Q: The target is bacterial acyl carrier protein: MGTEILAIRVKRVISEVLGVPEYEVTDEAIFVEDLGADSLDIVELVMALEEEFDHDVPENSLADLRTVGDVVNYLTSHKDSL

The starting minibinder is: SHFRPYLIIAKDIRADVRIVGDQVLLRMVTESIRTLEVLIDKEAKGEMTKEEIRNHQREQLRILKEVNAKAQIGLAELANN

A model of the two together, with the target as the first chain:
């Protein structure tokens, strides 16, 4: 899966889960500060991403995923295991 | 664990519910915590399929969203008195 298609899919899941327009879901957008996500939104998002990509996100990786770009980069680096 | 982040959040919600003093919400979140502890144990033992894990995550998320929403209303009401 190409990185550009993966980023599009990630951003659509984020838009759907957080209820924000796709144009707000930029790589630099911070889930909490910019997109208004609370702790429940983050766990819901993680669940949705794990289902979309059939890939487990380890609990200890969650702290490193602050921005949309962090998620795209994480999934890109693990795409061969998908 | 797919459930430990939910358990952490549930305990934070329970603290808010204790401040609000709503006994129905306290029973709901306490039961959710107990359920999550069982699920963590079952998952560690390999006793659940991925589909079962997802179904339990959805159910617990729904419960915690409801309790949290009501707890936040209660906290706001206390702040206004």
């Amino acid at each position: 899966m190409g990185t550009e298609i993966l980023a599009i899919r990630v951003k659509r899941v984020i838009s759907e889960v957080l209820g924000v327009p796709e144009y707000e879901v930029t790589d630099e957008a911070i889930f909490v500060e910019d997109l208004g996500a609370d702790s429940l939104d983050i766990v819901e998002l993680v669940m949705a991403l794990e289902e979309e990509f059939d890939h487990d996100v380890p609990e200890n990786s969650l702290a490193d995923l602050r921005t949309v770009g962090d998620v795209v980069n994480y999934l890109t680096s693990h795409k061969d295991s998908l | 664990s797919h459930f430990r982040p939910y358990l952490i959040i549930a305990k934070d919600i329970r603290a808010d519910v204790r401040i609000v003093g709503d006994q129905v919400l306290l029973r709901m979140v306490t039961e959710s915590i107990r359920t999550l502890e069982v699920l963590i144990d079952k998952e560690a033992k390999g006793e659940m399929t991925k589909e079962e894990i997802r179904n339990h995550q959805r159910e617990q998320l729904r419960i915690l969203k409801e309790v949290n929403a009501k707890a936040q209303i209660g906290l706001a009401e206390l702040a206004n008195n």

A: All structures and changes in binding discussed here are computed predictions, not measurements.

Q: What happens on swapping the binder's leucine 64 to aspartate?

A: Predicted affinity is far lower. Leu64, in helix 3, only grazes the target's Leu40, and aspartate holds no steady contact. Placing a charge beside that nonpolar side chain probably costs more than the small lost contact suggests. The starting design remains the parent sequence, which changes only when a variant ranks better.

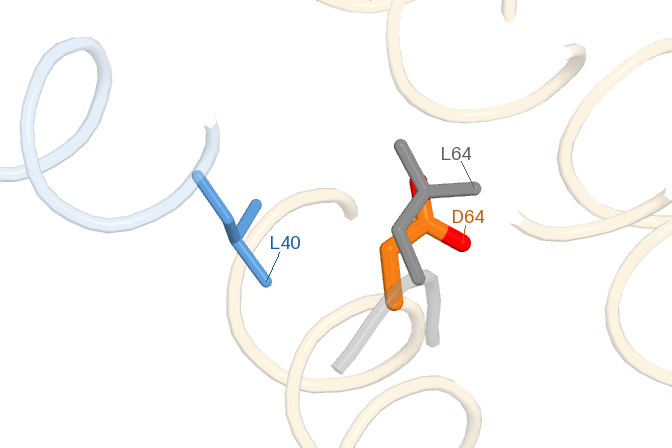
Leucine 64 to aspartate near target Leu40, with the old side chain gray, the new one orange and target residues blue. Each close-up shows one of several predicted models, with close polar atoms joined by dashes; the text follows the consensus of the predictions, so the two can differ.

Q: What about arginine 4 to glutamate with leucine 64 to isoleucine?

A: That variant ranks worse. Arg4, in helix 1, rests against the target's Glu59, a contact glutamate loses, plausibly through repulsion. Ile64 still brushes target Leu40, while binder Arg58 leaves target Met47. Neither swap can be blamed alone.

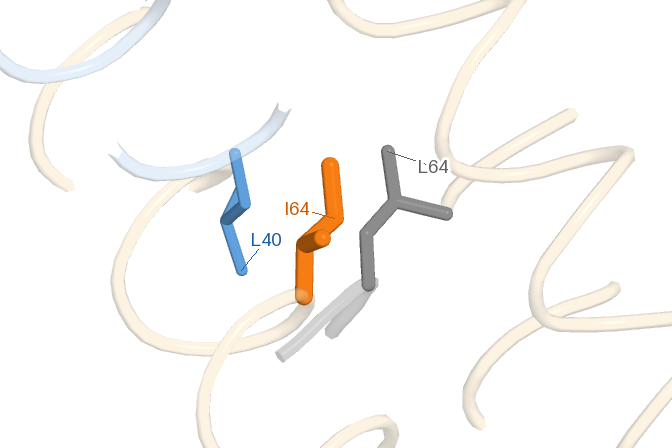
Leucine 64 to isoleucine beside target Leu40.

Q: And isoleucine 9 to tyrosine with glutamine 57 to methionine?

A: Predicted binding is reduced. Ile9, in helix 1, fits against the target's Ser39, Leu40 and Val43, whereas tyrosine keeps only Leu40. In helix 3, Met57 meets target Met47 more loosely than glutamine does. The binder shifts, perhaps to accommodate the ring, bringing its His2 and Phe3 against the target while its Pro5 and Arg58 lose contacts.

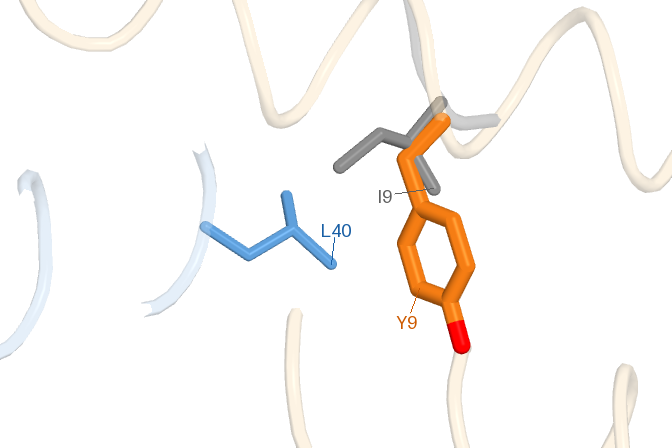
Isoleucine 9 to tyrosine near target Leu40, with the old binder laid onto the new pose.

Q: How do histidine 2 to glutamine and tyrosine 6 to leucine fare together?

A: Predicted binding is essentially unchanged. Position 2, in the binder's opening loop, only skims the target near Glu50 with either side chain. In helix 1, Leu6 keeps tyrosine's contact with target Val43. Neither swap is kept.

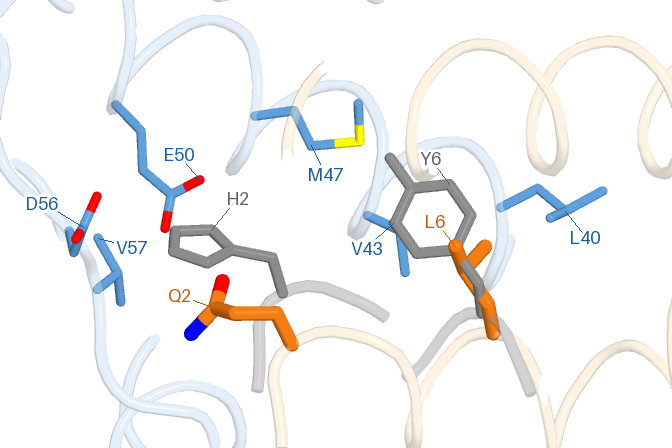
Tyrosine 6 to leucine and histidine 2 to glutamine, with target residues including Val43, Glu50, Asp56 and Val57.

Q: What does lysine 50 to glycine do?

A: It is computed to be unfavorable. Lys50, in helix 3, forms a salt bridge with the target's Asp54. Glycine removes it, and the bridge from binder Arg54 to target Glu50 also disappears. Glycine's flexibility may additionally weaken the helix.

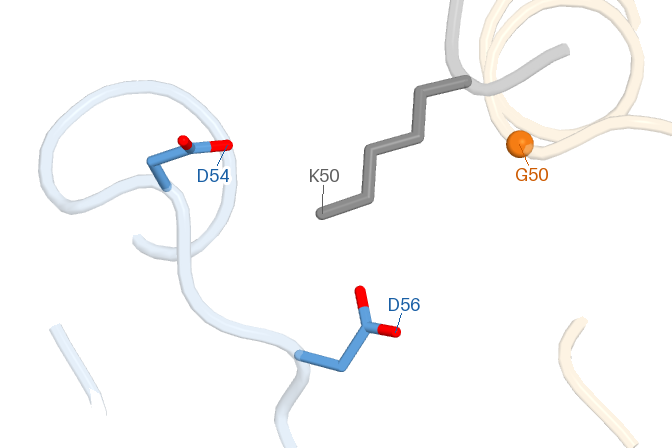
Lysine 50 to glycine, with target Asp54 and Asp56.

Q: And serine 1 to arginine?

A: Predicted affinity is lower. Ser1, at the binder's tip, lightly touches the target's Glu59, but arginine finds no lasting partner. Added positive charge apparently is not enough, even against an acidic target.

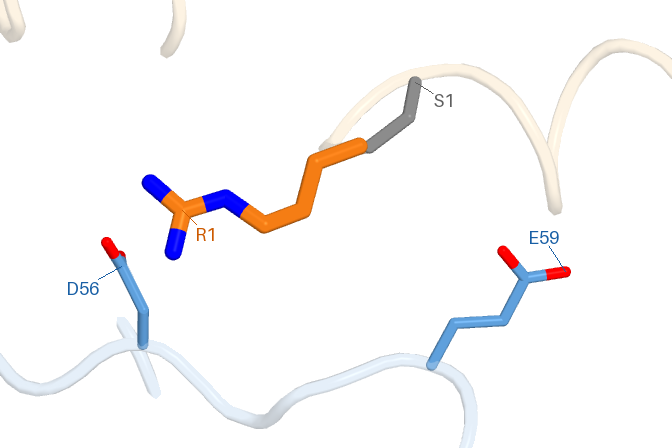
Serine 1 to arginine, with target Asp56 and Glu59.

Q: What comes of histidine 2 to valine plus lysine 65 to isoleucine?

A: The pair ranks worse. In helix 3, Lys65's salt bridge to the target's Glu44 gives way to a nonpolar contact with target Leu40. Val2 gains a backbone hydrogen bond to target Glu59, and binder Lys50 gains a bridge to target Asp56. The lost bridge may outweigh these gains, though the swaps are not separated.

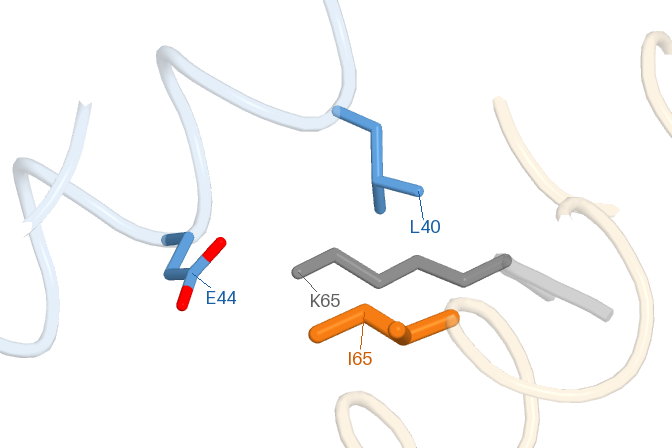
Lysine 65 to isoleucine, with target Leu40 and Glu44.

Q: How about tyrosine 6 to phenylalanine?

A: Predicted binding is improved. The ring keeps the target's Val43 and now reaches its Met47, which binder Arg58 releases. Binder Leu64 also settles against target Leu40. Without the hydroxyl, the ring likely suits this nonpolar patch better, while offering reach that the earlier leucine lacks. Phe6 enters the parent sequence.

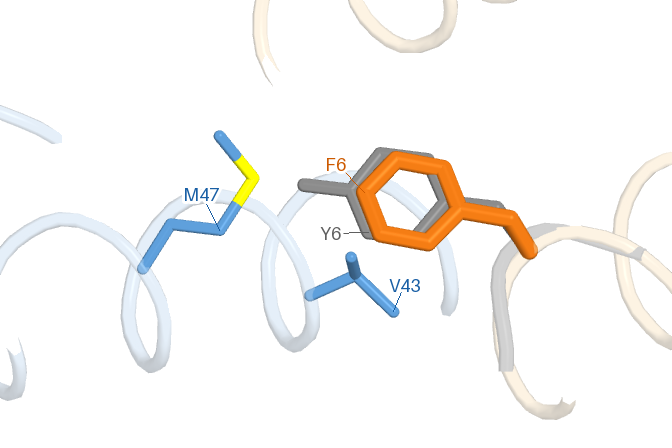
Tyrosine 6 to phenylalanine, with target Val43 and Met47.

Q: What about histidine 2 to leucine with alanine 69 to serine?

A: Predicted affinity is higher. Where histidine only skims the target's Glu50 and Asp56, Leu2 nestles among its nonpolar Val43, Val46, Met47 and Leu62. Binder Phe6 adds target Leu40, and binder Lys50 bridges to target Asp56. Position 69, in helix 3, has no steady contact either way, so leucine looks the likelier cause, though this variant cannot establish that. Both swaps carry forward.

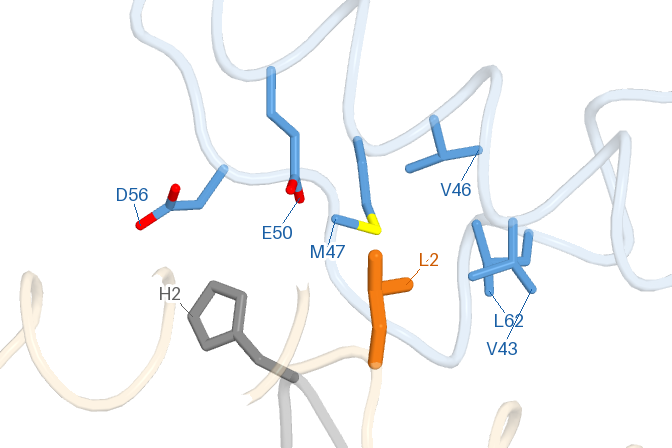
Histidine 2 to leucine, with target Val43, Val46, Met47, Glu50, Asp56 and Leu62.

Q: And leucine 2 to glutamine?

A: This variant ranks worse. Glutamine leaves the nonpolar cluster and merely grazes the target's Glu50. Binder Pro5 and Phe6 lose target Leu62 and Leu40, respectively. This lone swap shows that Leu2 matters, probably by burying hydrophobic surface.

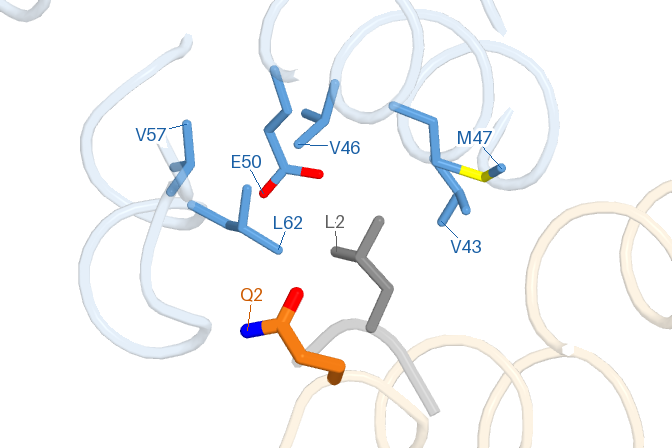
Leucine 2 to glutamine, with target residues including Val43, Val46, Met47, Glu50 and Leu62.

Q: What follows from isoleucine 13 to asparagine with lysine 65 to phenylalanine?

A: Predicted binding is greatly reduced. The binder cannot be placed reliably, so its new contacts are unknown. In the parent sequence, Lys65 lies against the target's Leu40 and forms a salt bridge with its Glu44, which phenylalanine cannot do. Ile13 has no steady target contact but might support the fold from helix 1.

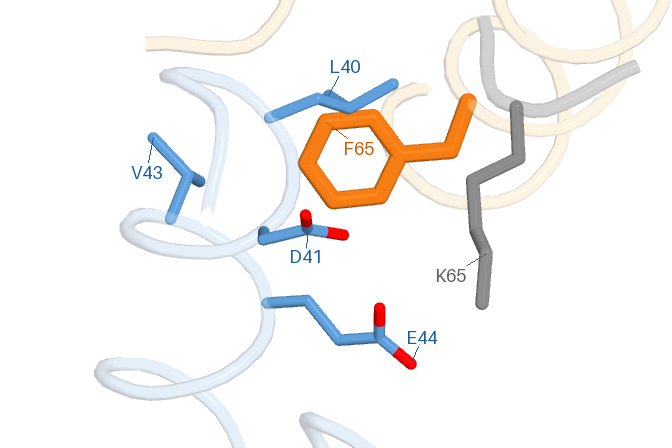
Lysine 65 to phenylalanine, laid onto the earlier design's pose, with target Leu40, Asp41, Val43 and Glu44.

Q: How do phenylalanine 3 to leucine and aspartate 41 to glutamate affect the binder?

A: Together they are computed to be favorable. Neither position 3 in helix 1 nor position 41 in helix 2 steadily touches the target, before or after, so the contacts do not explain the gain. Both swaps join the parent sequence.

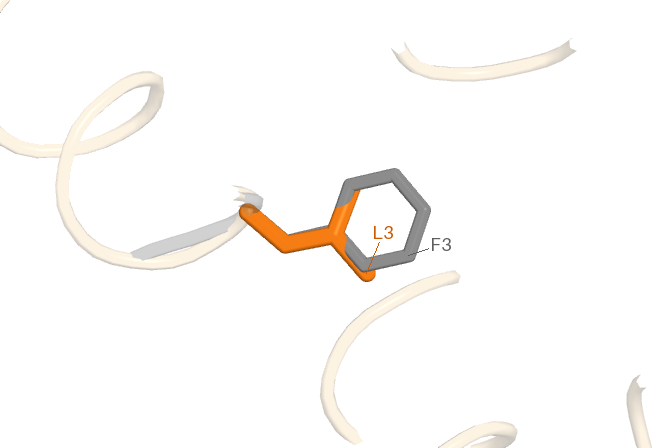
Phenylalanine 3 to leucine, with no target residue close enough to draw.

Q: What about serine 1 to glycine?

A: Predicted affinity is lower. Serine brushes the target's Glu59, and glycine brushes its Val57 and Glu59. Such faint contacts offer no clear explanation.

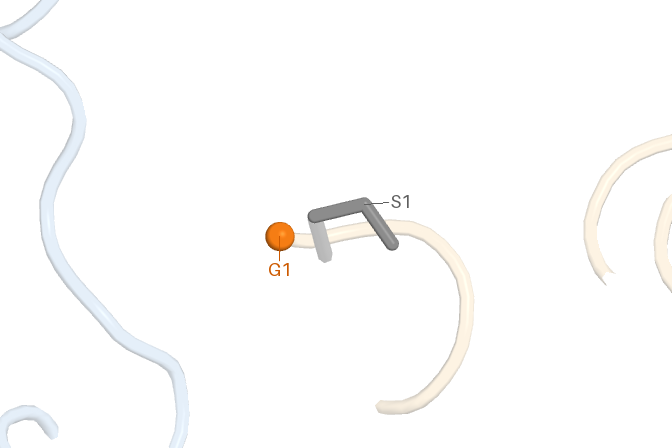
Serine 1 to glycine, with no target residue near enough to show.

Q: And glutamine 60 to leucine?

A: It ranks far worse. Neither side chain at this helix 3 position holds a target contact, yet binder Leu2 loses the target's Val43, Val46 and Met47. The damage therefore seems indirect, and a new salt bridge from binder Arg54 to target Glu50 does not make up for it.

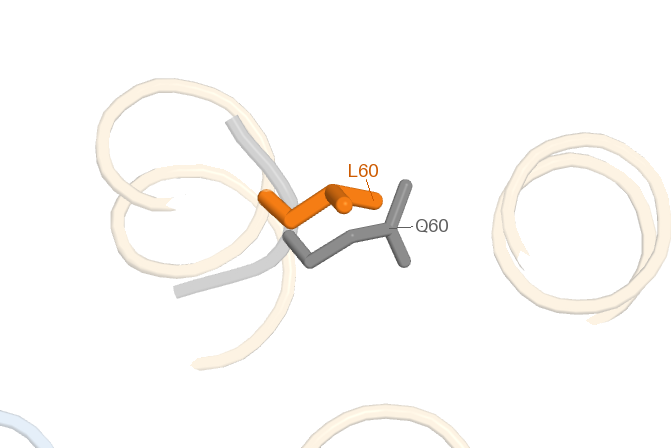
Glutamine 60 to leucine, with no target residue within drawing range.

Q: What happens with phenylalanine 6 to tyrosine plus lysine 65 to arginine?

A: Predicted binding is reduced. Tyr6 keeps the target's Val43 but loses its Leu40 and Met47, and binder Leu2 trades most of its nonpolar contacts for target Asp56. Arg65 bridges to target Asp41 as well as Glu44, and binder Arg54 to target Glu50. The restored hydroxyl may cost more than the bridges return, consistent with the earlier lone swap at position 6, but arginine's own effect is unknown.

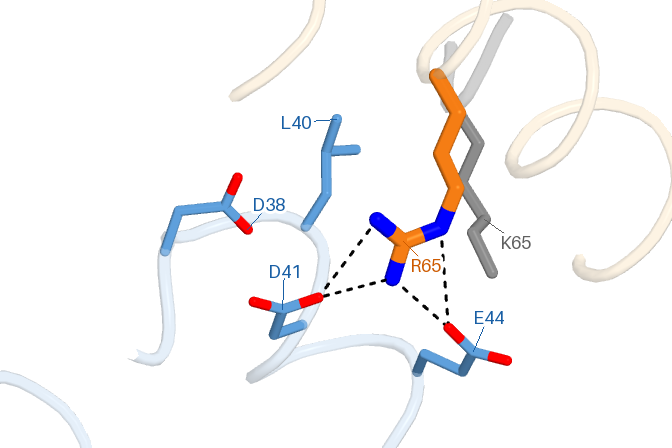
Lysine 65 to arginine, with target Asp38, Leu40, Asp41 and Glu44.

Q: How about leucine 2 to tyrosine with glutamine 57 to methionine?

A: Predicted affinity is much lower. Tyr2 retains the target's Val43, Val46 and Leu62 but loses its Met47, which position 57 still contacts. Binder Phe6 also loses Met47, and binder Arg4 and Pro5 lose target Glu59 and Leu62, respectively, although binder Ile13, Arg58 and Leu61 gain contacts. The larger ring may displace the start of helix 1, but Met57 appears in an earlier unfavorable pair and could share the blame.

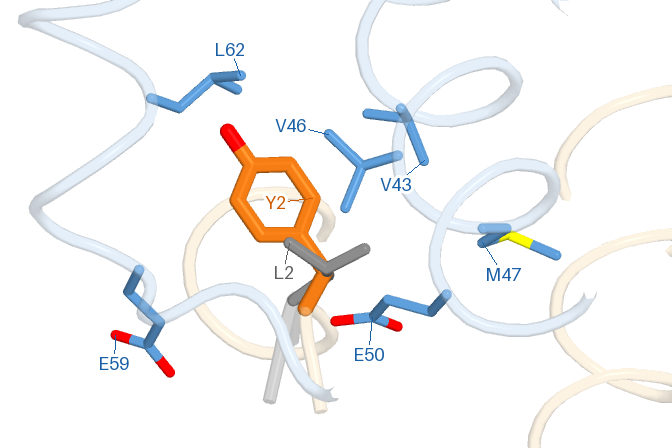
Leucine 2 to tyrosine, with target residues including Val43, Val46, Met47 and Leu62.

Q: And arginine 54 to aspartate with glutamine 57 to lysine?

A: The pair is computed to be strongly unfavorable. Arg54, in helix 3, forms a salt bridge with the target's Asp56, which aspartate loses and may repel. Lys57 keeps glutamine's contact with target Met47, but binder Leu2 and Phe6 both lose that residue, and Leu2 also loses target Val43. Either swap could contribute.

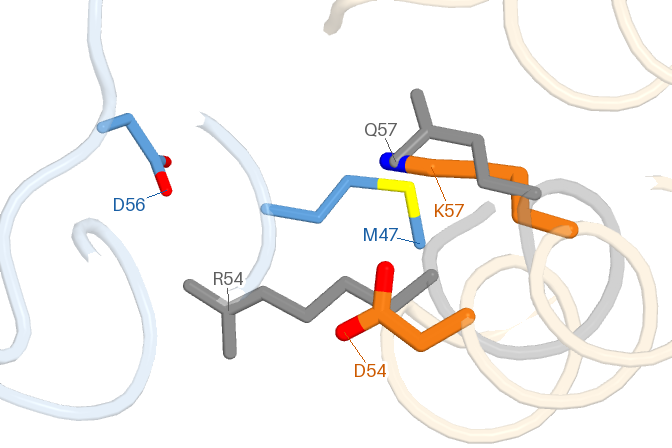
Glutamine 57 to lysine and arginine 54 to aspartate, with target Met47 and Asp56.

Q: Which design ranks best overall?

A: The one carrying histidine 2 to leucine, phenylalanine 3 to leucine, tyrosine 6 to phenylalanine, aspartate 41 to glutamate and alanine 69 to serine. It ranks far better than the start, and its interface is predicted with confidence.

Its sequence is: SLLRPFLIIAKDIRADVRIVGDQVLLRMVTESIRTLEVLIEKEAKGEMTKEEIRNHQREQLRILKEVNSKAQIGLAELANN

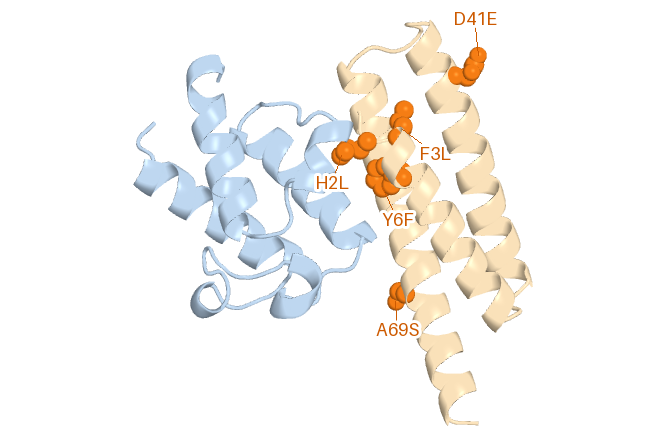
The final complex, with the target pale blue, the binder pale orange and side chains that differ from the start as orange spheres.

Q: What does this target want from a binder?

A: The predictions favor well-fitted nonpolar side chains over the target's Leu40, Val43, Val46, Met47 and Leu62. The binder's Leu2 and Phe6 have the clearest support, with Pro5, Ile9, Gln57, Leu61 and Leu64 completing the cover. Around that patch, they favor positive side chains with acidic partners: binder Lys50 and Arg54 with target Asp56, binder Arg58 with target Glu51, and binder Lys65 with target Glu44. Binder Arg4 also rests against target Glu59, and binder Asn68 hydrogen bonds to target Asp38.

On the binder, the predictions argue against aspartate at 64, glycine at 50, glutamine at 2 and a ring hydroxyl at 6. Charge reversals at 4 and 54 and tyrosines at 2 and 9 also look risky, though they appear only in paired swaps. Ser1 and Gln60 are best retained despite having little or no target contact. Extra salt bridges do not rescue predicted binding in the variants that pull Leu2 away from the nonpolar patch.